# Reading the binding surface of a sigma-70 factor

A phenylalanine sits in the last helix of this target, among other greasy side chains and just along from a pair of arginines. The protein is a DNA-directed RNA polymerase sigma-70 factor from Chitinophagaceae, and its partner here is a 65-residue helical minibinder.

Target: MTAYTSYNDAGLLELLRAGDKEAFTELYNRYWKVLFHVAANKIGNLAEAEEMVQDLFLDIWKRREGIEITSTFRTYLAVALKYRVFNLLARRNKRLRYESYARTKLRIADDSTEQWLGFHELDKRIARLVADLPDKCRLVYQLKKEKGYSQKDIALQLQISEKAVEAHITRALKLLRTGIRTFFSLF

Starting binder: MSYEDLSPREKKAKEVADKIFEKIMYIIEGPGPLDKEKAEKLYKYSIGVLGNPENAEEYEKLVNE

Co-folded model of the target and the binder:
Amino acid sequence: MTAYTSYNDAGLLELLRAGDKEAFTELYNRYWKVLFHVAANKIGNLAEAEEMVQDLFLDIWKRREGIEITSTFRTYLAVALKYRVFNLLARRNKRLRYESYARTKLRIADDSTEQWLGFHELDKRIARLVADLPDKCRLVYQLKKEKGYSQKDIALQLQISEKAVEAHITRALKLLRTGIRTFFSLF
Amino acid sequence: MSYEDLSPREKKAKEVADKIFEKIMYIIEGPGPLDKEKAEKLYKYSIGVLGNPENAEEYEKLVNE
């Protein structure tokens, strides 16, 4: 019997779409603690945080056949949780508006919750976008950014002109900018 | 939904998030190794400002300093 703990998230998602409850349970087990910690720190109520995470996963189960994930499952969860937290806080803020001014510093000082949710998410996104670059663009970007080569040194190593190196860098950065902006637009 | 459909606070928050995006791209486009910690900190601020539009000016101040 193959343990689902060895599957990556994409494999589990395919099984989930087919109605596999054990794949659902594995995805839940991977992420519920992270999501609960983030929700609890942001909304300040453990029972509401637990309910929010449970409801999020129930919605995933209910909508499993139609889930379209364009990035990672972790990113999908982060966005879904963020909207739920935002909606809850917005409803509270209509009733506690004057008290919320006094807590503005606490929200900024509580950035660790949002930082923890987003920990390495941008780095992982950049790495994926780099891996998907056209071969020559990827090689030029990696030599420049990861190994610190000058454009002249890259040109010599790849036996192309410095102008061609610049064109590949420009294309790589344009593709990265587009991919990162799409990531931001999810919010 | 267009920019015109946003409330004034939501418009300000989006403008601050756009400034943060450009700062992240400046880090990525610049010379040398990617400063991953600075980029992740700025990303966190973008999440924070979009989730708390009423605090947009405070996030803008933090990003500028």

That phenylalanine is the target's F184, and the arginines are R177 and R181. Nothing here has been tested at the bench: all structures and binding effects are model predictions. Each variant is built on the running best and compared with it. Swaps are always in the binder.

## Helix 1 and the loops

Q: Binder F21, in helix 1, rests against target R177, I180, R181 and F184, while loop residue N52 grazes target R107. Which way does F21→D/N52→W shift affinity?

A: Downward, in the prediction. No reliable pose emerges. Burying a carboxylate where a ring meets greasy surface is probably costly, even beside arginines, though W52 may contribute too.

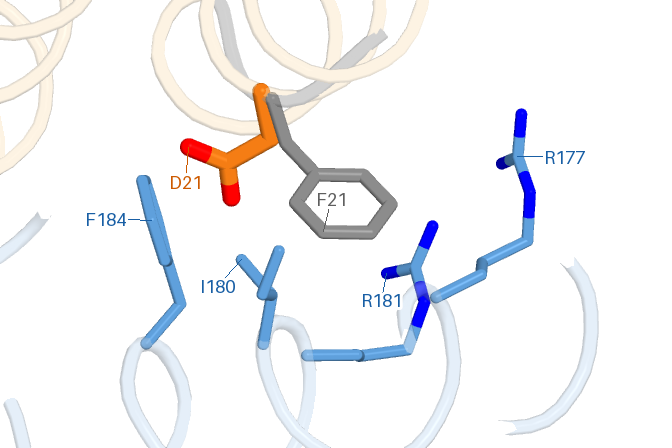
F21→D beside target R177, I180, R181 and F184, with the old side chain gray, the new one orange and target residues blue. These views use one predicted model apiece and draw its polar contacts as dashes; the text goes by what most predictions agree on, which may be fewer bonds.

Q: In helix 1, E22 forms salt bridges with target R177 and R181, and M25 lies against R177 and I180. Is binding stronger or weaker with E22→I/M25→W?

A: Weaker, as modelled, and the complex cannot be placed with confidence. Isoleucine cannot pair with arginine, and tryptophan may be too bulky for a space that suits flexible methionine. Either could be responsible.

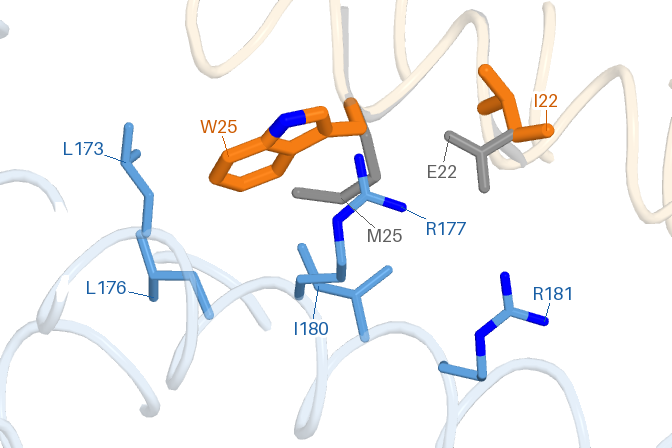
E22→I/M25→W near target R177, I180 and R181.

Q: G30, in the loop after helix 1, hydrogen-bonds through its backbone to target K145. Does G30→Q improve binding?

A: No, the predicted effect is roughly neutral. The pose shifts but the bond survives, presumably because it needs no particular side chain.

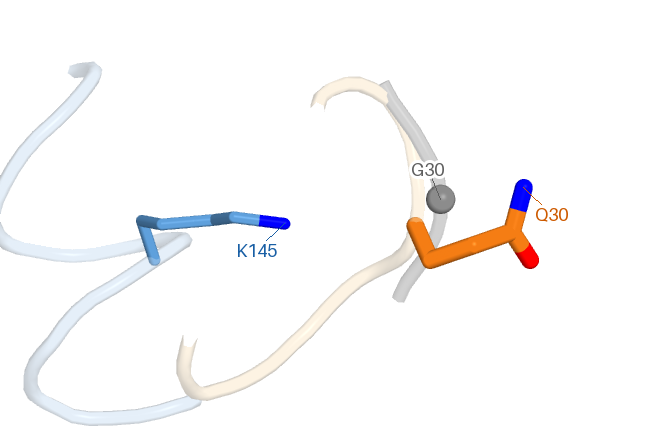
G30→Q beside target K145.

## Helix 2

Q: E40 touches target H120 and L122 and hydrogen-bonds to the backbone of L122 and D123. K44 only brushes target D111 and E114. How would a version with E40→N/K44→R compare?

A: Its predicted affinity is higher, and it becomes the running best. In a shifted pose, N40 bonds to both the backbone and side chain of target D123, and R44 leans on F119, although binder K36 loses its salt bridge to D123. A neutral amide plausibly suits this acidic neighbor better than glutamate does, but the swaps are not tested separately.

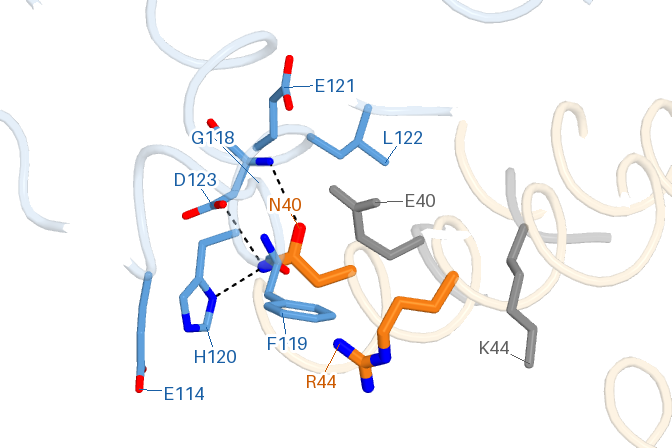
E40→N/K44→R near target F119, H120, L122 and D123.

Q: Y43 nestles against target L122 and F183. Would Y43→V make the binder stick better?

A: No, binding is predicted to worsen, with no trustworthy pose. Valine is hydrophobic, but probably too short to fill the space the ring occupies.

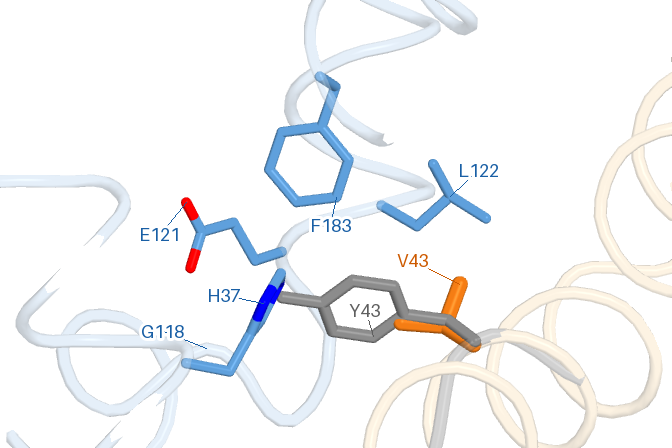
Y43→V near target L122 and F183.

Q: R44 contacts target F119, and S46 sits against target F184. Is R44→N/S46→Y a gain for affinity?

A: Yes, computed affinity improves, and both swaps carry forward. The binder repositions, with Y46 touching target H37, F184 and F187 and bonding to the F184 backbone. Binder K14 and A17 also reach F187. Since N44 makes only glancing contact, the tyrosine's added surface is the likelier explanation.

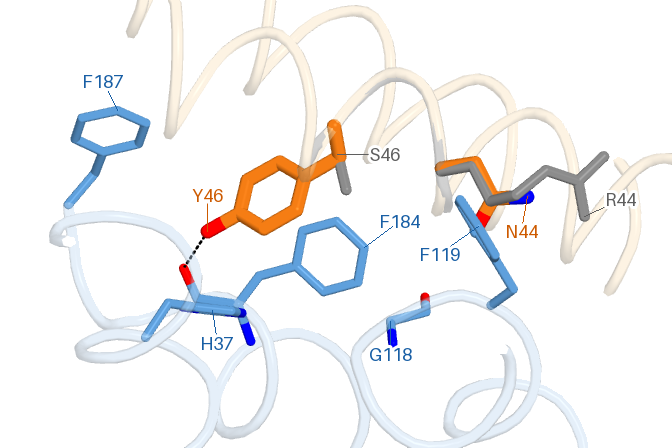
R44→N/S46→Y near target H37, F119, F184 and F187.

## The hydrophobic patch and its edges

Q: M25 lies against target R177 and I180, and Y46 against H37, F184 and F187. In which direction does M25→F/Y46→V move affinity?

A: Sharply downward, the model predicts, and it finds no convincing pose. Valine gives up the tyrosine's reach, while a rigid ring at 25 may crowd the target helix. Their shares of the loss are unknown.

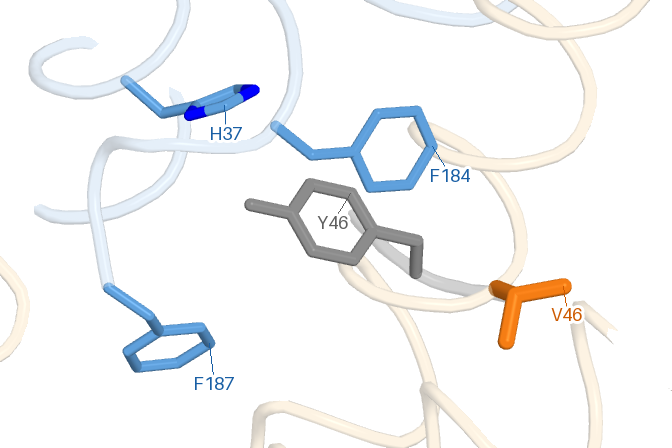
Y46→V, from the M25→F/Y46→V variant, near target H37, F184 and F187.

Q: L50, in helix 2, touches target H37 and F187. Stronger or weaker with L50→Q?

A: Neither; predicted binding is about equal, so leucine stays. Q50 just skims F187. As the pose adjusts, binder I47 gains contact with F187 while K14 and A17 lose it, suggesting an edge where contacts can be traded.

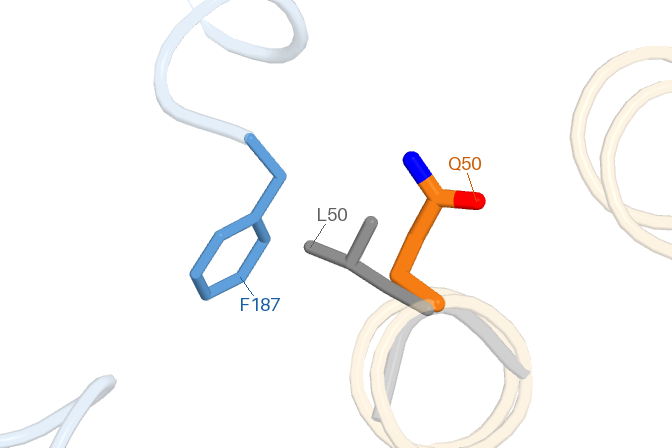
L50→Q beside target F187.

Q: I28, late in helix 1, contacts target I126, L176 and I180, and its backbone bonds to Y141 and K145. Does I28→V improve binding?

A: Yes, by prediction, and it joins the running best. V28 keeps L176, I180 and the Y141 bond but gives up I126 and K145. The smaller side chain may fit more comfortably, though the contacts alone do not explain the gain.

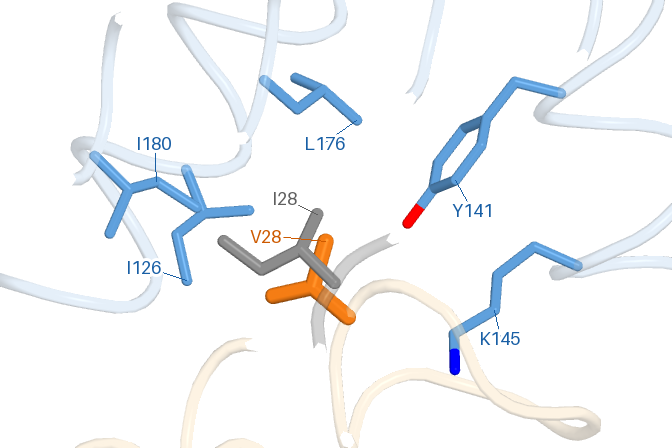
I28→V among target I126, Y141, K145, L176 and I180.

## The rim and neighboring helices

Q: K14, in helix 1, touches target F187, and Y59, in helix 3, hydrogen-bonds to target E114. Where does K14→R/Y59→F leave affinity?

A: Lower than the running best, as computed. Neither new residue holds a steady contact, and the shifted pose pulls binder A13 and A17 off F187. Phenylalanine lacks the hydroxyl for the E114 bond, which may be part of the cost.

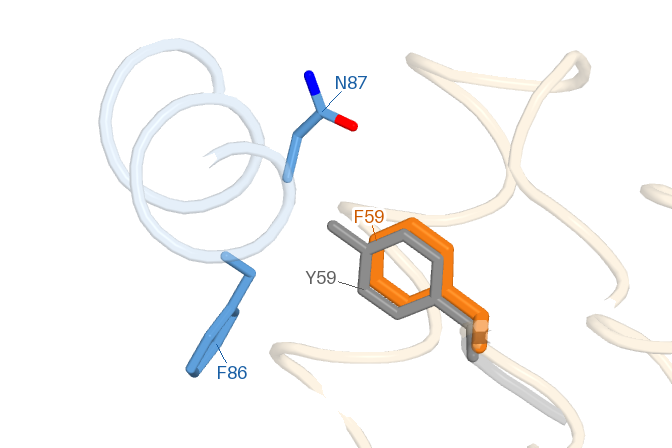
Y59→F, from the K14→R/Y59→F variant, with target F86 and N87.

Q: E22 pairs with target R177, and loop residue L34 rests on target D123 and I126. Does E22→A/L34→D help the binder hold on?

A: No, predicted binding is far worse. The pose moves and A22 has no lasting contact. D34 finds a salt bridge with target K145, but that apparently cannot repay the loss of the R177 pairing and the leucine's packing.

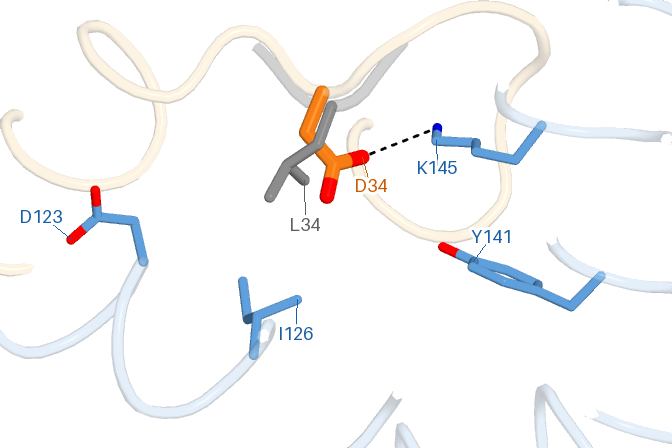
L34→D, from the E22→A/L34→D variant, near target D123, I126 and K145.

Q: In helix 2, Y46 covers target F184 and F187, and L50 touches target V34 and F187. Does Y46→I/L50→F bring a gain in affinity?

A: No, modelled affinity falls. I46 reaches only F184 and F50 only F187, and the altered pose costs binder N40 its bond to the target D123 backbone. A ring at 50 seems no substitute for one at 46.

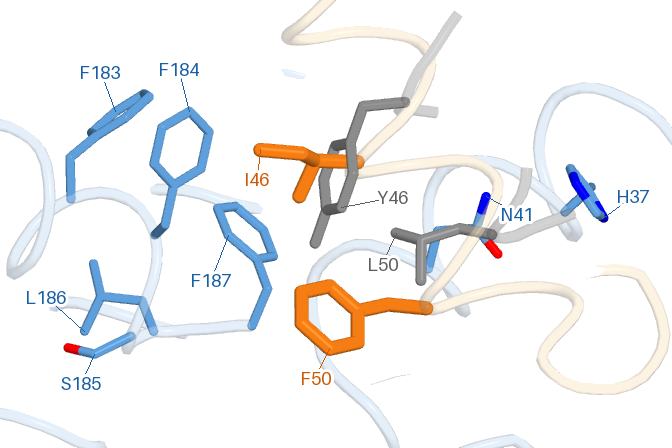
Y46→I/L50→F near target F184 and F187.

Q: N40 hydrogen-bonds to the backbone of target L122 and D123 and to the D123 side chain. Loop residue N52 grazes target R74. Which way does N40→R/N52→A push affinity?

A: Steeply down, in the model. R40 forms a salt bridge with D123 and bonds to H120, and A52 touches target W32, but the backbone bonds vanish as the binder shifts. Arginine is probably too long to replace the amide's close fit, though A52 cannot be excluded.

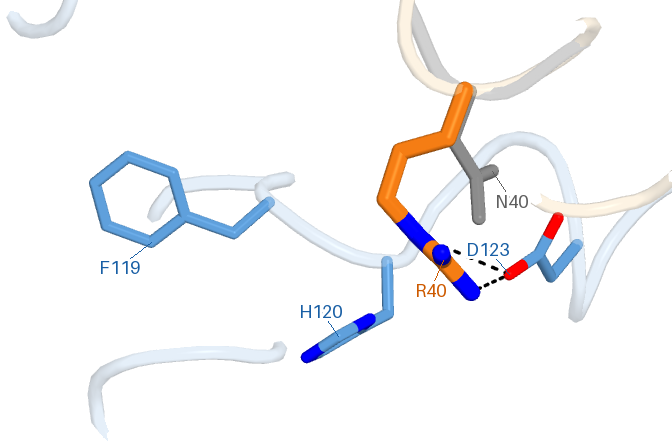
N40→R, from the N40→R/N52→A variant, near target F119, H120 and D123.

Q: L50 contacts target V34 and F187, and loop residue E54 forms a salt bridge with target R74. Is L50→G/E54→K stronger or weaker?

A: Weaker, by prediction. The pose changes, G50 hardly meets L186 and F187, and K54 finds no stable partner. Glycine may loosen helix 2, while the charge reversal removes the attraction to R74.

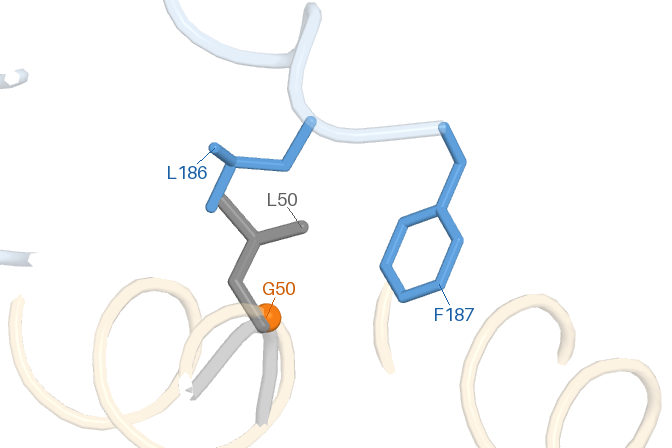
L50→G, from the L50→G/E54→K variant, beside target L186 and F187.

## Around F184

Q: F21 lies against target R177, I180, R181 and F184. Y43 contacts H37, L122, F183 and F184 and hydrogen-bonds to H37. Does F21→M/Y43→R improve binding?

A: No, it is predicted to be much worse. In the new pose M21 loses R177, while R43 bonds to the H120 backbone and still meets L122, F183 and F184. Much of the contact survives, so the loss may reflect flexible chains replacing flat rings, with a charge now in greasy surroundings.

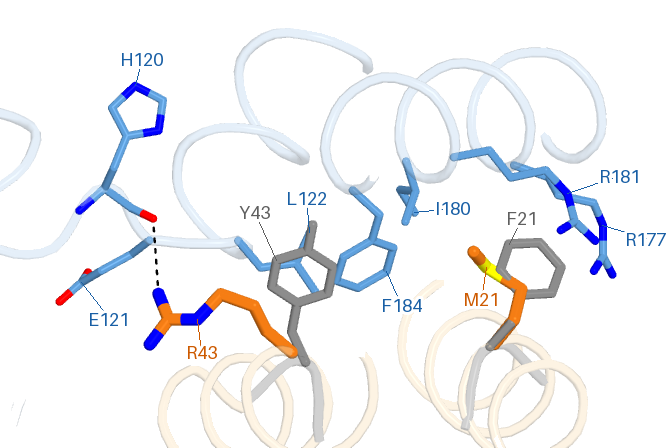
F21→M/Y43→R near target H120, L122, R177, I180 and F184.

Q: D18, in helix 1, has no steady target contact, and Y43 sits among target L122, F183 and F184 while bonding to H37. How would D18→E/Y43→F compare?

A: Expected affinity is higher, and both swaps enter the running best. With the binder repositioned, E18 forms a salt bridge with target R181, and F43 trades H37 for F187. Glutamate's extra reach and a fully nonpolar ring are both plausible contributors.

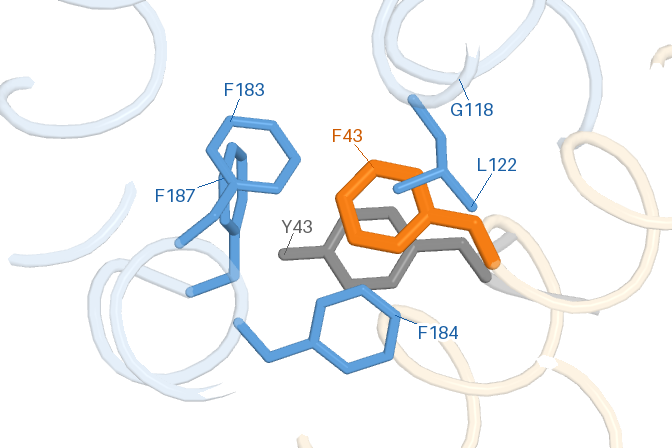
Y43→F, from the D18→E/Y43→F variant, among target L122, F183, F184 and F187.

Q: F21 still spans target R177, I180, R181 and F184, while A39, in helix 2, brushes L122. Would F21→S/A39→S give a tighter grip?

A: No, computed binding is far poorer. S21 retains only F184, S39 remains marginal, and the pose shift breaks binder V28's bond to target Y141. The missing ring is the likely cause, in keeping with the other variants at 21.

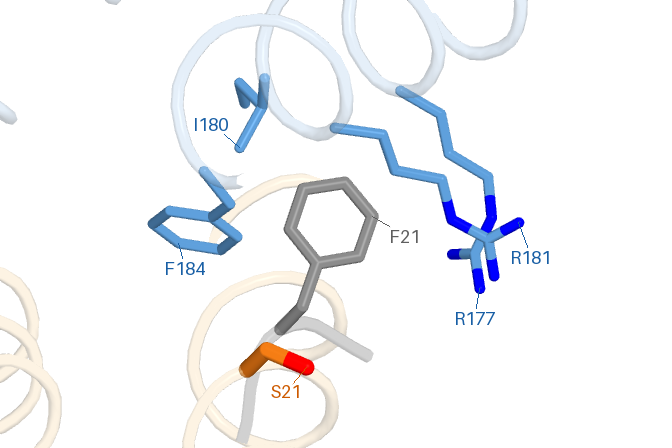
F21→S, from the F21→S/A39→S variant, near target R177, I180, R181 and F184.

Q: K14 now has no steady target contact, and N44 lightly touches target E114 and L117 to F119. Is K14→E/N44→R an affinity gain?

A: No, predicted affinity is about unchanged, and neither swap is kept. The pose shifts and R44 forms a salt bridge with E114, while E14 stays unengaged. Such peripheral charge pairs may add little in water.

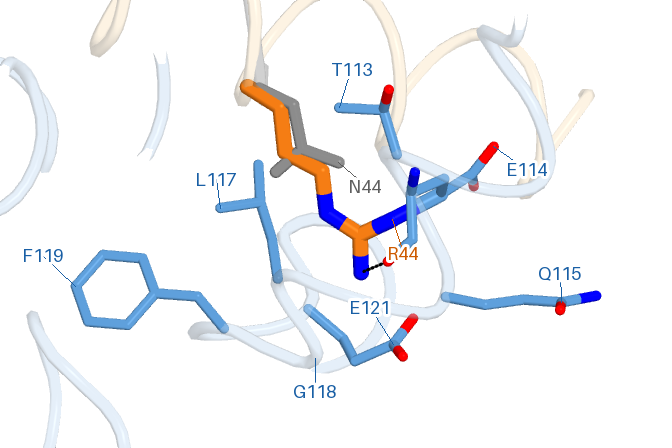
N44→R, from the K14→E/N44→R variant, near target E114, L117, G118 and F119.

## What the target wants

The best design overall carries D18→E/I28→V/E40→N/Y43→F/K44→N/S46→Y. It has a confidently modelled interface and is predicted to bind far better than the start.

Final binder: MSYEDLSPREKKAKEVAEKIFEKIMYIVEGPGPLDKEKANKLFNYYIGVLGNPENAEEYEKLVNE

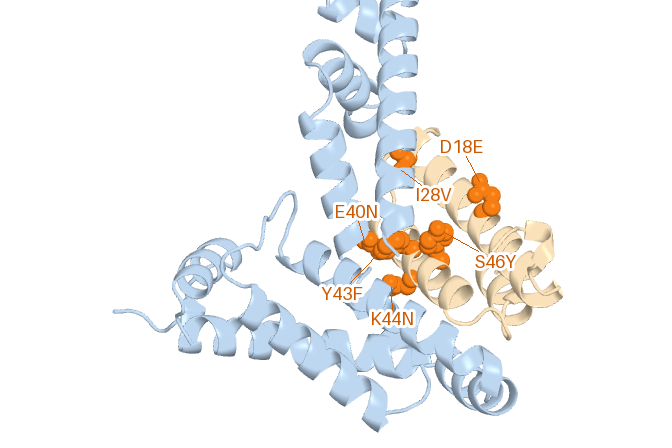
The final complex, with the target pale blue, the binder pale orange and side chains that differ from the start as orange spheres.

The predictions favor aromatic rings around the target's F184: binder F21 toward I180 and the arginines, F43 toward L122 and F183, and Y46 against F184 itself. Near target I180, they favor flexible methionine at 25 and compact valine at 28.

Around that core, the favored design offers glutamates at 18 and 22 to target R181 and R177, leucine at 34 to I126, and a short amide at 40 to the backbone near D123. The loop after helix 1 holds target K145 through its own backbone. Binder positions 30 and 44 look tolerant, and 50 accepts glutamine.

The predictions argue against small or charged replacements for the rings, bulky aromatics at 25, and giving up packing or backbone hydrogen bonds for a new salt bridge. Most of this evidence comes from paired swaps; the clearest single-position lessons are to keep a ring at 43 and to prefer valine to isoleucine at 28.